Substitutions in a nanobody against a DUF4440 domain protein

The chemical problem at this site is that nonpolar and charged groups sit side by side. Leucines, a methionine and aromatic rings share the surface with arginines, a lysine and aspartates, so a binder has to cover greasy side chains without stranding the polar ones nearby. The target is a DUF4440 domain-containing protein from Actinomycetes, possibly just one domain of it, and the binder is a nanobody (VHH).

Target sequence: MPEVSTSDRAAVEAVVARFFAAFVSGPDAAERAADLRAVLLPQALVVRTAPADPAGPTTYDVEGFIAPRVALLASGTMTDFREWVVAGRTDLAGDIAQHWCTYAKSWHQDGAEVTGSGTKSIQLVRTADGWRISAVAWVDDPA

Starting nanobody: DVQLQASGGGSVQAGGSLRLSCVASQNGVIPLGAGWYRQVPGSQRERVALINVWGTVYAGSVEGRFTISRDNAKNSIYLQMNNLKPEDSAVYYCRADFRPEYWGQGTQVTVSS

Predicted complex (target, then binder):
């Protein structure tokens, strides 16, 4: 039943958008981290890959993912941080979903704009409290 | 306070390679973000490469020739510099994003034609 829901697709994509929007620079960075905790399962698996890195992928639990990012975003070293979906595809079946997207990000540092992009693979499950991210893996495009 | 120690500089002929290393005295700092900068006497320091939790950035003049990397377990970042040119000659510094005011000691790179 591909029509399990237009509303389910919208809900999944809203969770993904909330995930990306939760990264803000400045004094509110720590407060906005509540949005990250709200969209991630407590046991979500988060994996950063870097094909050129001989150490291989880095695996985080939720707090291991959040804490270093919030620390840097709150530090004053970065300003005007944004990260967003450029293009994505959502597939659903019952209580599982996946979102595959390209993303972009930008901020200011050392007097200049810095930009980046990459690809994220996001798995989601439906819970009693709505859709939640159960796993994220990504790779940044080469600089 | 955080101290960063850059090393690995030296003299090399044009076309050669060098690998710079930087170790921080305090755990946890390098994963937050750090970069390599260089300075020729009489000029401002310029950013060469940056690596942090959000990704990597290179100056246009070194793209494709230099590679920044990090080893969080060793609290270190590295700069692999390939196909070196005389204009790459400079004192190279590493700096943590979390401590942007601290420059530490640099390491001299000299590329002869």

Every structure and binding outcome here is computed, and none is measured. Numbering runs sequentially along each chain and follows no antibody scheme.

At the start, the nanobody's CDR2 lies against the target's helix around Arg69 and Leu72 and reaches the strand residues Lys105 and Trp107. Binder Tyr37, Arg47 and Arg95 gather around the target's Asp110, while CDR3 meets its Thr77 and Gln109. Each trial modifies the running best, initially this design.

Trial 1. W54F yields a binder predicted to grip the target more firmly than the running best. Trp54, in CDR2, packs against the target's Phe23, Arg69, Leu73, Met78, Phe81, Lys105 and Trp107, with a backbone hydrogen bond to Lys105. Phe54 keeps that bond and most of the packing, trading side-chain contact with Lys105 for contact with Leu72. Binder Asp97 now reaches Leu72 too. The smaller, wholly nonpolar ring probably fits this largely hydrophobic pocket more comfortably. W54F is carried forward.

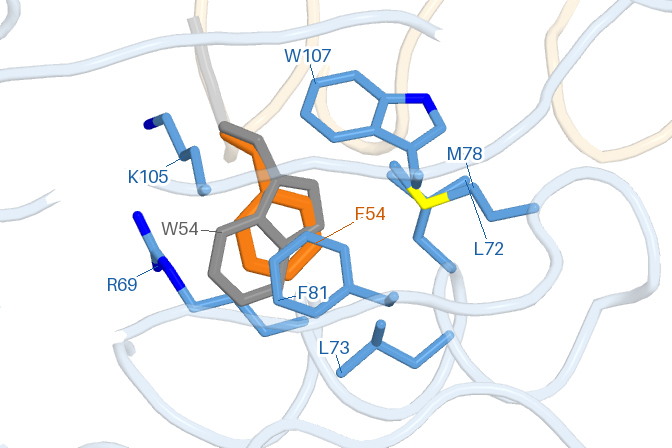
W54F with the old side chain in gray, the new one in orange, and target residues including Leu72, Met78, Phe81 and Trp107 in blue. Only one of the repeated predictions is pictured each time, with dashes for its possible hydrogen bonds; some don't hold up in repeat predictions, and the text doesn't count them.

Trial 2. Once L50W and R95N are in the sequence, predicted affinity is far lower. Leu50, in CDR2, only grazes the target's Trp107 and Gln109, while Arg95, in CDR3, forms a salt bridge with its Asp110. The variant has no reliable pose, so there are no new contacts to inspect. Asparagine cannot supply that charge and tryptophan may be too bulky, but the two effects cannot be separated. Neither substitution is kept.

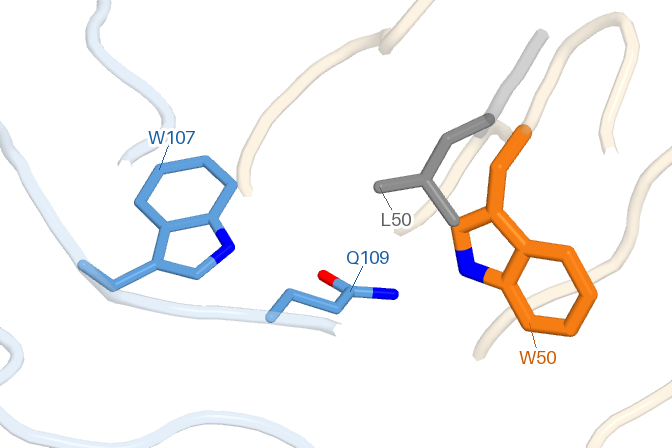
L50W beside the target's Trp107 and Gln109.

Trial 3. L50F together with F98W sends predicted affinity down. Where Leu50 makes glancing contact, Phe50 packs against the target's Trp107, Gln109 and Val114. In CDR3, Trp98 rests on the target's Ser75, which Phe98 only brushes. The added contact does not explain the loss, and either ring could be responsible. Both are dropped.

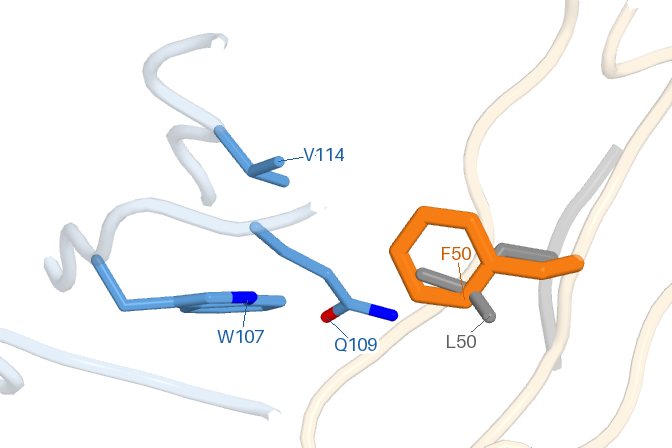
L50F with the target's Trp107, Gln109 and Val114.

Trial 4. The F54V change seems to hurt predicted binding badly. Phe54 fills the pocket that includes the target's Leu73, Met78, Phe81 and Trp107, and with Val54 no dependable binding mode emerges. Valine is nonpolar too, but probably too short to reach those walls. Phe54 stays.

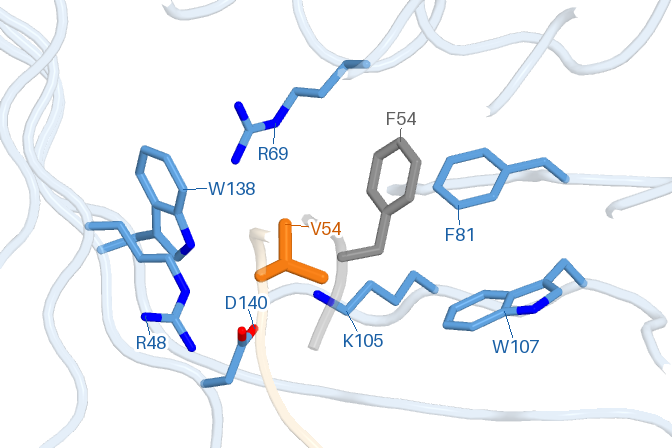
F54V laid onto the earlier design's pose, near target residues including Arg69, Phe81, Lys105 and Trp107.

Trial 5. Given Y58V, modelled binding stays about level. Tyr58, in CDR2, packs on Ala143 at the target's C-terminus, and Val58 does the same, although binder Asp97 loses its contact with the target's Leu72. An alanine offers little surface, so a small side chain apparently covers it as well as a ring does. The running best keeps Tyr58.

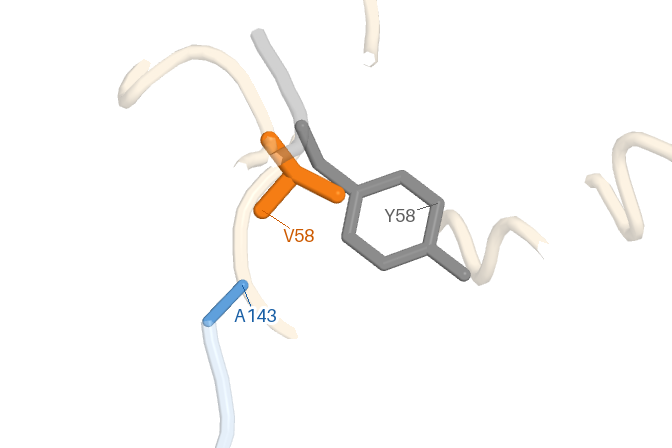
Y58V next to the target's Ala143.

Trial 6. N52M with F54H yields a binder expected to hold the target far less firmly than the running best. Beforehand, CDR2's Asn52 packs on the target's Leu72 and Phe54 occupies the hydrophobic pocket. Afterwards, the complex cannot be modelled with confidence. Histidine's polar ring may suit that pocket poorly, and methionine may not fit in place of asparagine, but neither is tested alone. Both are discarded.

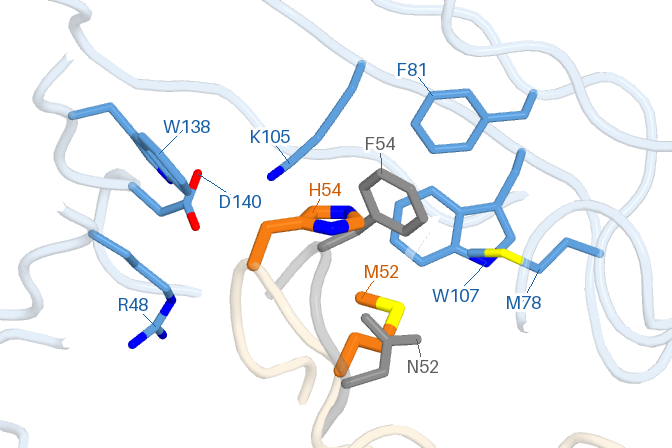
F54H and N52M laid onto the earlier design's pose, with target residues including Met78, Phe81, Lys105 and Trp107.

Trial 7. With V53Y in the sequence, computed affinity is lower. Val53, in CDR2, packs on the target's Arg69 and makes a backbone hydrogen bond to it. Tyr53 preserves both and adds the target's Pro68, while binder Leu50 picks up Gln109. The contacts offer no clear cause, though a large ring may be awkward to accommodate against this helix. Val53 remains.

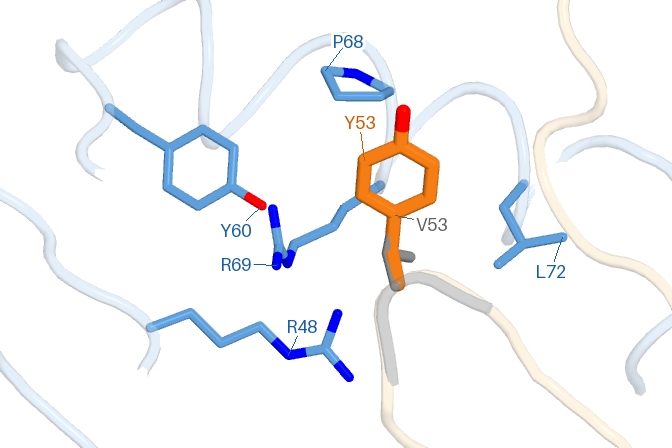
V53Y among target residues including Pro68, Arg69 and Leu72.

Trial 8. T56I combined with V57S moves predicted affinity up. In CDR2, Thr56 hardly reaches the target's Ala143, whereas Ile56 packs against it. Next door, Val57 packs on the target's Val114, and Ser57 only skims Val114 and Ala143. A better nonpolar contact at 56 is a plausible explanation, but the substitutions arrive together, so neither can take the credit. Both are carried forward, and in this new running best binder Leu50 packs on Val114.

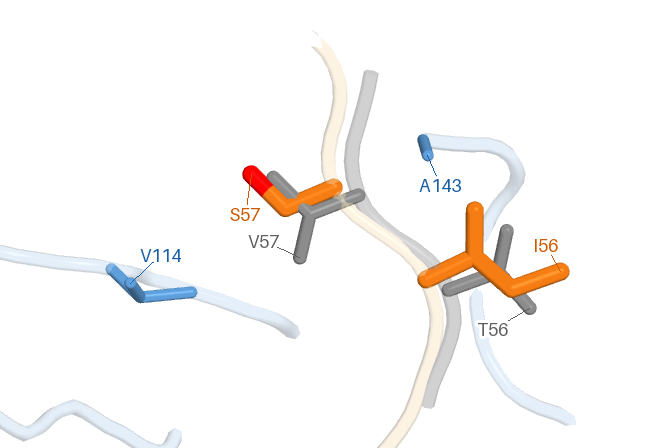
V57S and T56I with the target's Val114 and Ala143.

Trial 9. The L50R change appears to hurt binding in the prediction. Arg50 gives up leucine's contact with the target's Val114, packs on Gln109 and forms a salt bridge with Asp110. Meanwhile binder Tyr37 loses its hydrogen bond and packing with Asp110, and binder Leu32 shifts from the target's Pro68 to Leu72. Asp110 already has the binder's Arg47 and Arg95 as partners, so another arginine may simply crowd out Tyr37. Leu50 is retained.

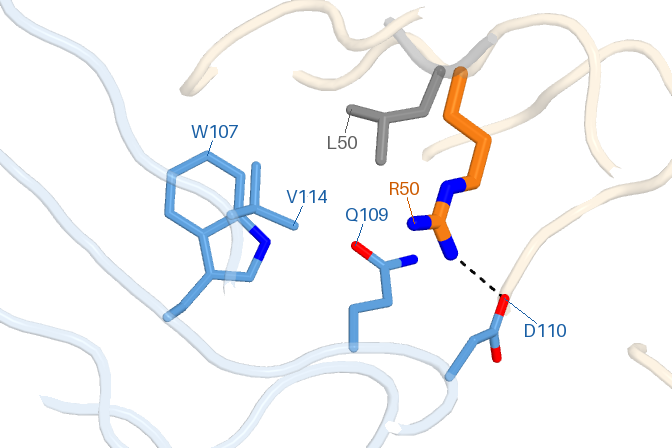
L50R with the target's Trp107, Gln109, Asp110 and Val114.

Trial 10. Predicted binding, given N52A, drops sharply. Asn52 packs on the target's Leu72, and the alanine variant has no trustworthy pose. That modest contact hardly accounts for so large an effect. The asparagine's shape or polar amide may also help organize CDR2 around Phe54, though this is an inference. Asn52 stays.

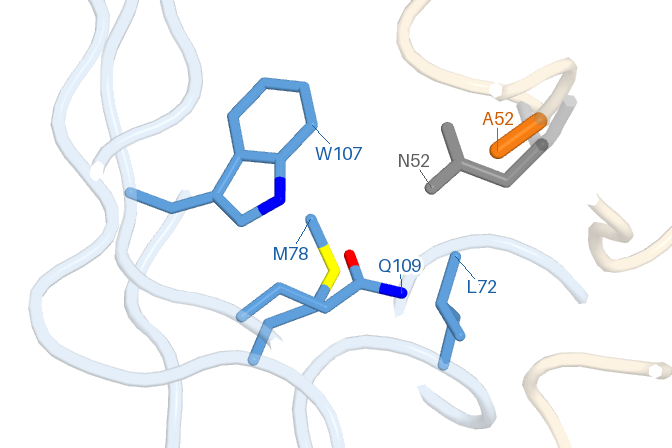
N52A near the target's Leu72, Met78, Trp107 and Gln109.

Trial 11. D97L gives a binder whose predicted grip is much weaker than that of the running best. Asp97, in CDR3, packs on the target's Thr77, makes a backbone hydrogen bond to it and hydrogen bonds to Gln109. Leu97 is only loosely in touch with either. Binder Tyr37 also loses its packing on Asp110, and binder Arg47 its hydrogen bond to the Gln109 backbone. Leucine's side chain cannot hydrogen bond, which probably loosens this whole polar patch. Asp97 is kept.

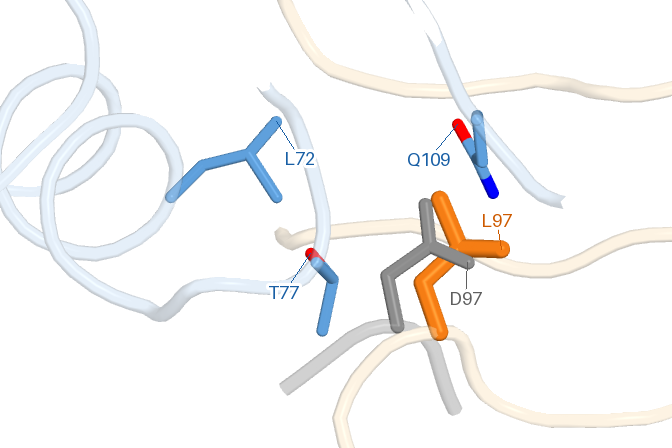
D97L with the target's Leu72, Thr77 and Gln109.

Trial 12. Once P100Y is in place, expected affinity is essentially unchanged. Pro100, in CDR3, only brushes the target's Thr77, and Tyr100 makes no lasting contact. Binder Asp97 loses its packing and backbone bond with Thr77, binder Leu32 moves from Pro68 to Leu72, and binder Leu50 gains Gln109. These shifts may offset one another, with position 100 itself contributing little. The substitution is not adopted.

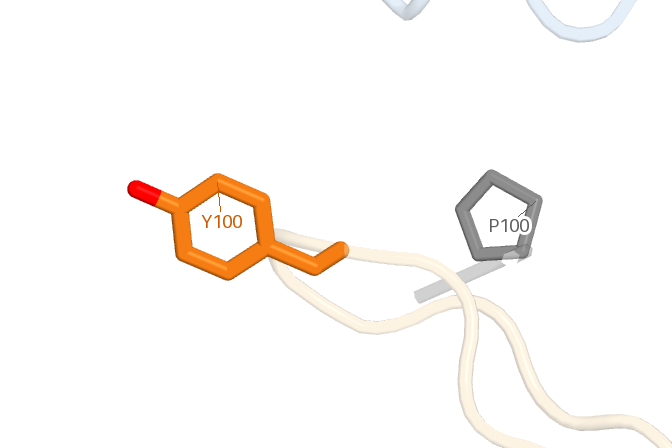
P100Y with the old binder laid onto the new pose, and no target residue close enough to be drawn.

Trial 13. L50A lowers predicted affinity. Leu50 packs on the target's Val114, but Ala50 has no stable contact with the target. Binder Arg47 loses its bond to the Gln109 backbone, and binder Phe98 comes off the target's Ala71. Alanine likely leaves a gap. Since the variants with arginine or an aromatic ring here also fare worse, a medium-sized nonpolar side chain looks like the best match. Leu50 stays.

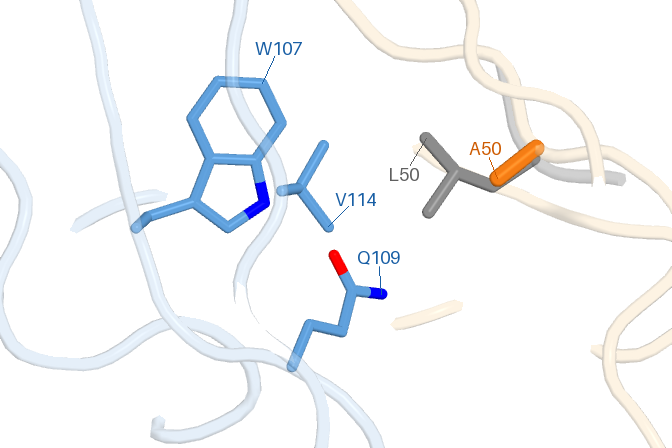
L50A facing the target's Trp107, Gln109 and Val114.

Trial 14. The D97Q change seems to do next to nothing to modelled binding. Like Asp97, Gln97 packs on the target's Thr77 and hydrogen bonds to Gln109. It replaces the backbone bond to Thr77 with another hydrogen bond to that residue, and also packs on Leu72. Set beside D97L, this suggests that the position needs hydrogen-bonding ability more than negative charge. The running best keeps Asp97.

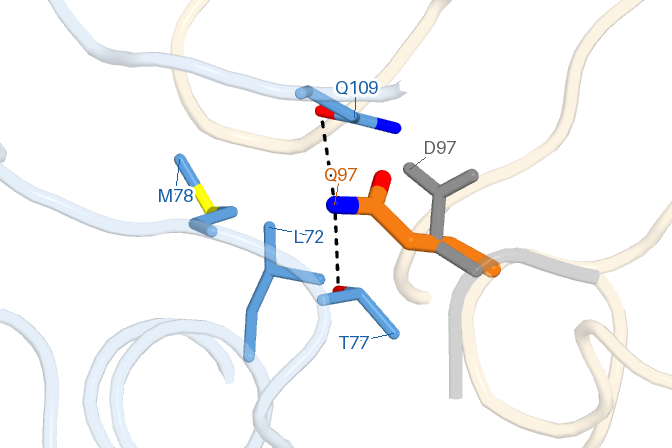
D97Q with the target's Leu72, Thr77, Met78 and Gln109.

Trial 15. With N52I, computed binding falls steeply. Ile52 keeps asparagine's contact with the target's Leu72 and adds Trp107, but binder Asp97 loses its packing and backbone bond with Thr77. That loss also occurs with P100Y at no evident cost, so it is an incomplete explanation. Alanine, isoleucine and methionine (the last alongside F54H) all remove the amide and all fare far worse, which points to a need for asparagine's polarity or shape. Asn52 is retained.

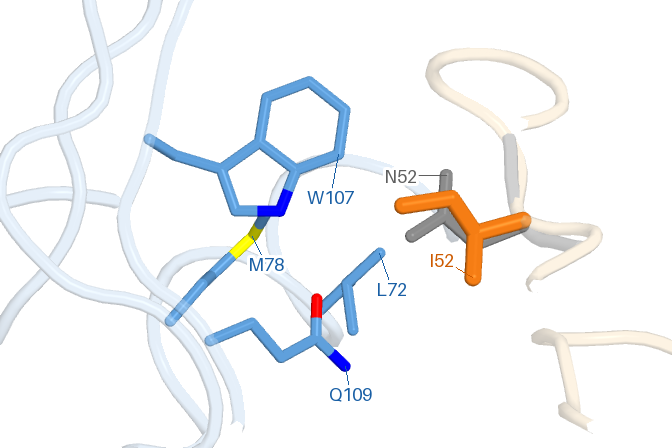
N52I with the target's Leu72, Met78, Trp107 and Gln109.

Trial 16. L32I produces a binder predicted to hold the target more tightly than the running best. Leu32, in CDR1, packs on the target's Pro68, while Ile32 reaches both Pro68 and Leu72, a helical turn apart. Binder Phe98 loses contact with the target's Ala71 and Ser75. Isoleucine branches closer to the backbone, which may let it span both nonpolar residues, where leucine settles on one or the other. L32I is carried forward.

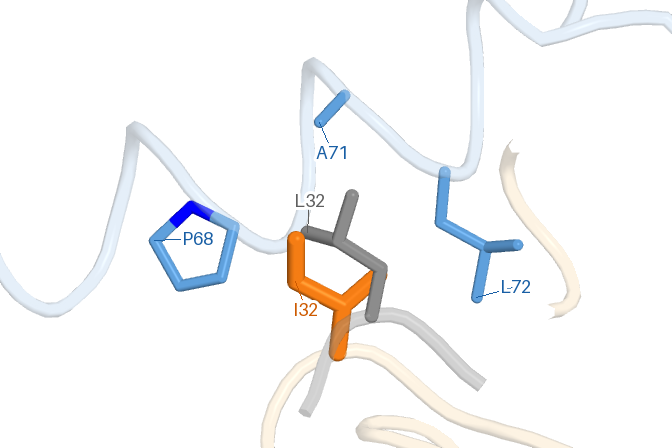
L32I against the target's Pro68, Ala71 and Leu72.

The best design overall carries L32I, W54F, T56I and V57S. Its predicted binding is far better than the starting design's, and its interface is modelled with confidence.

Final nanobody: DVQLQASGGGSVQAGGSLRLSCVASQNGVIPIGAGWYRQVPGSQRERVALINVFGISYAGSVEGRFTISRDNAKNSIYLQMNNLKPEDSAVYYCRADFRPEYWGQGTQVTVSS

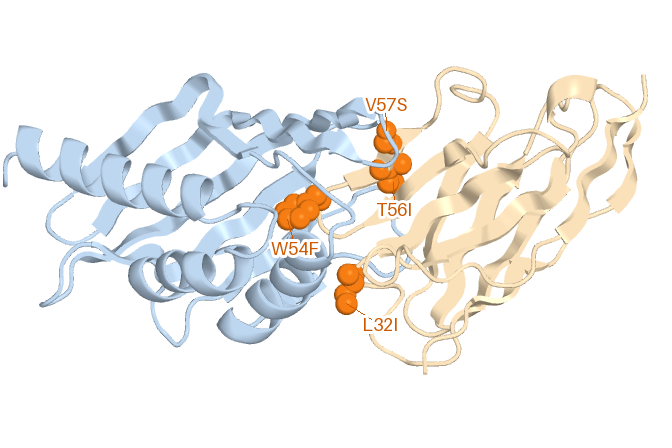
The whole final complex, with the target in pale blue, the binder in pale orange and the side chains that differ from the start as orange spheres.

So what does this target want? The predictions favor a nonpolar aromatic ring at binder position 54, in the pocket formed by the target's Phe23, Leu72, Leu73, Met78, Phe81 and Trp107, with phenylalanine ahead of tryptophan and valine far behind. Around it they favor asparagine at 52, valine over tyrosine at 53, leucine at 50, and isoleucine at 32 to cover the target's Pro68 and Leu72. Ile56 and Ser57 are favored as a pair, while 58 and 100 tolerate the replacements tried.

On the polar side, the predictions favor a hydrogen-bonding residue at binder position 97, aspartate or glutamine, facing the target's Thr77 and Gln109. Binder Tyr37, Arg47 and Arg95 surround the target's Asp110 in the best design, though none is tested alone. The changes to avoid are nonpolar replacements at 52 or 97, a small side chain at 50 or 54, and an extra arginine at 50. Added bulk also deserves caution, since several variants touch more of the target and are still predicted to bind less well.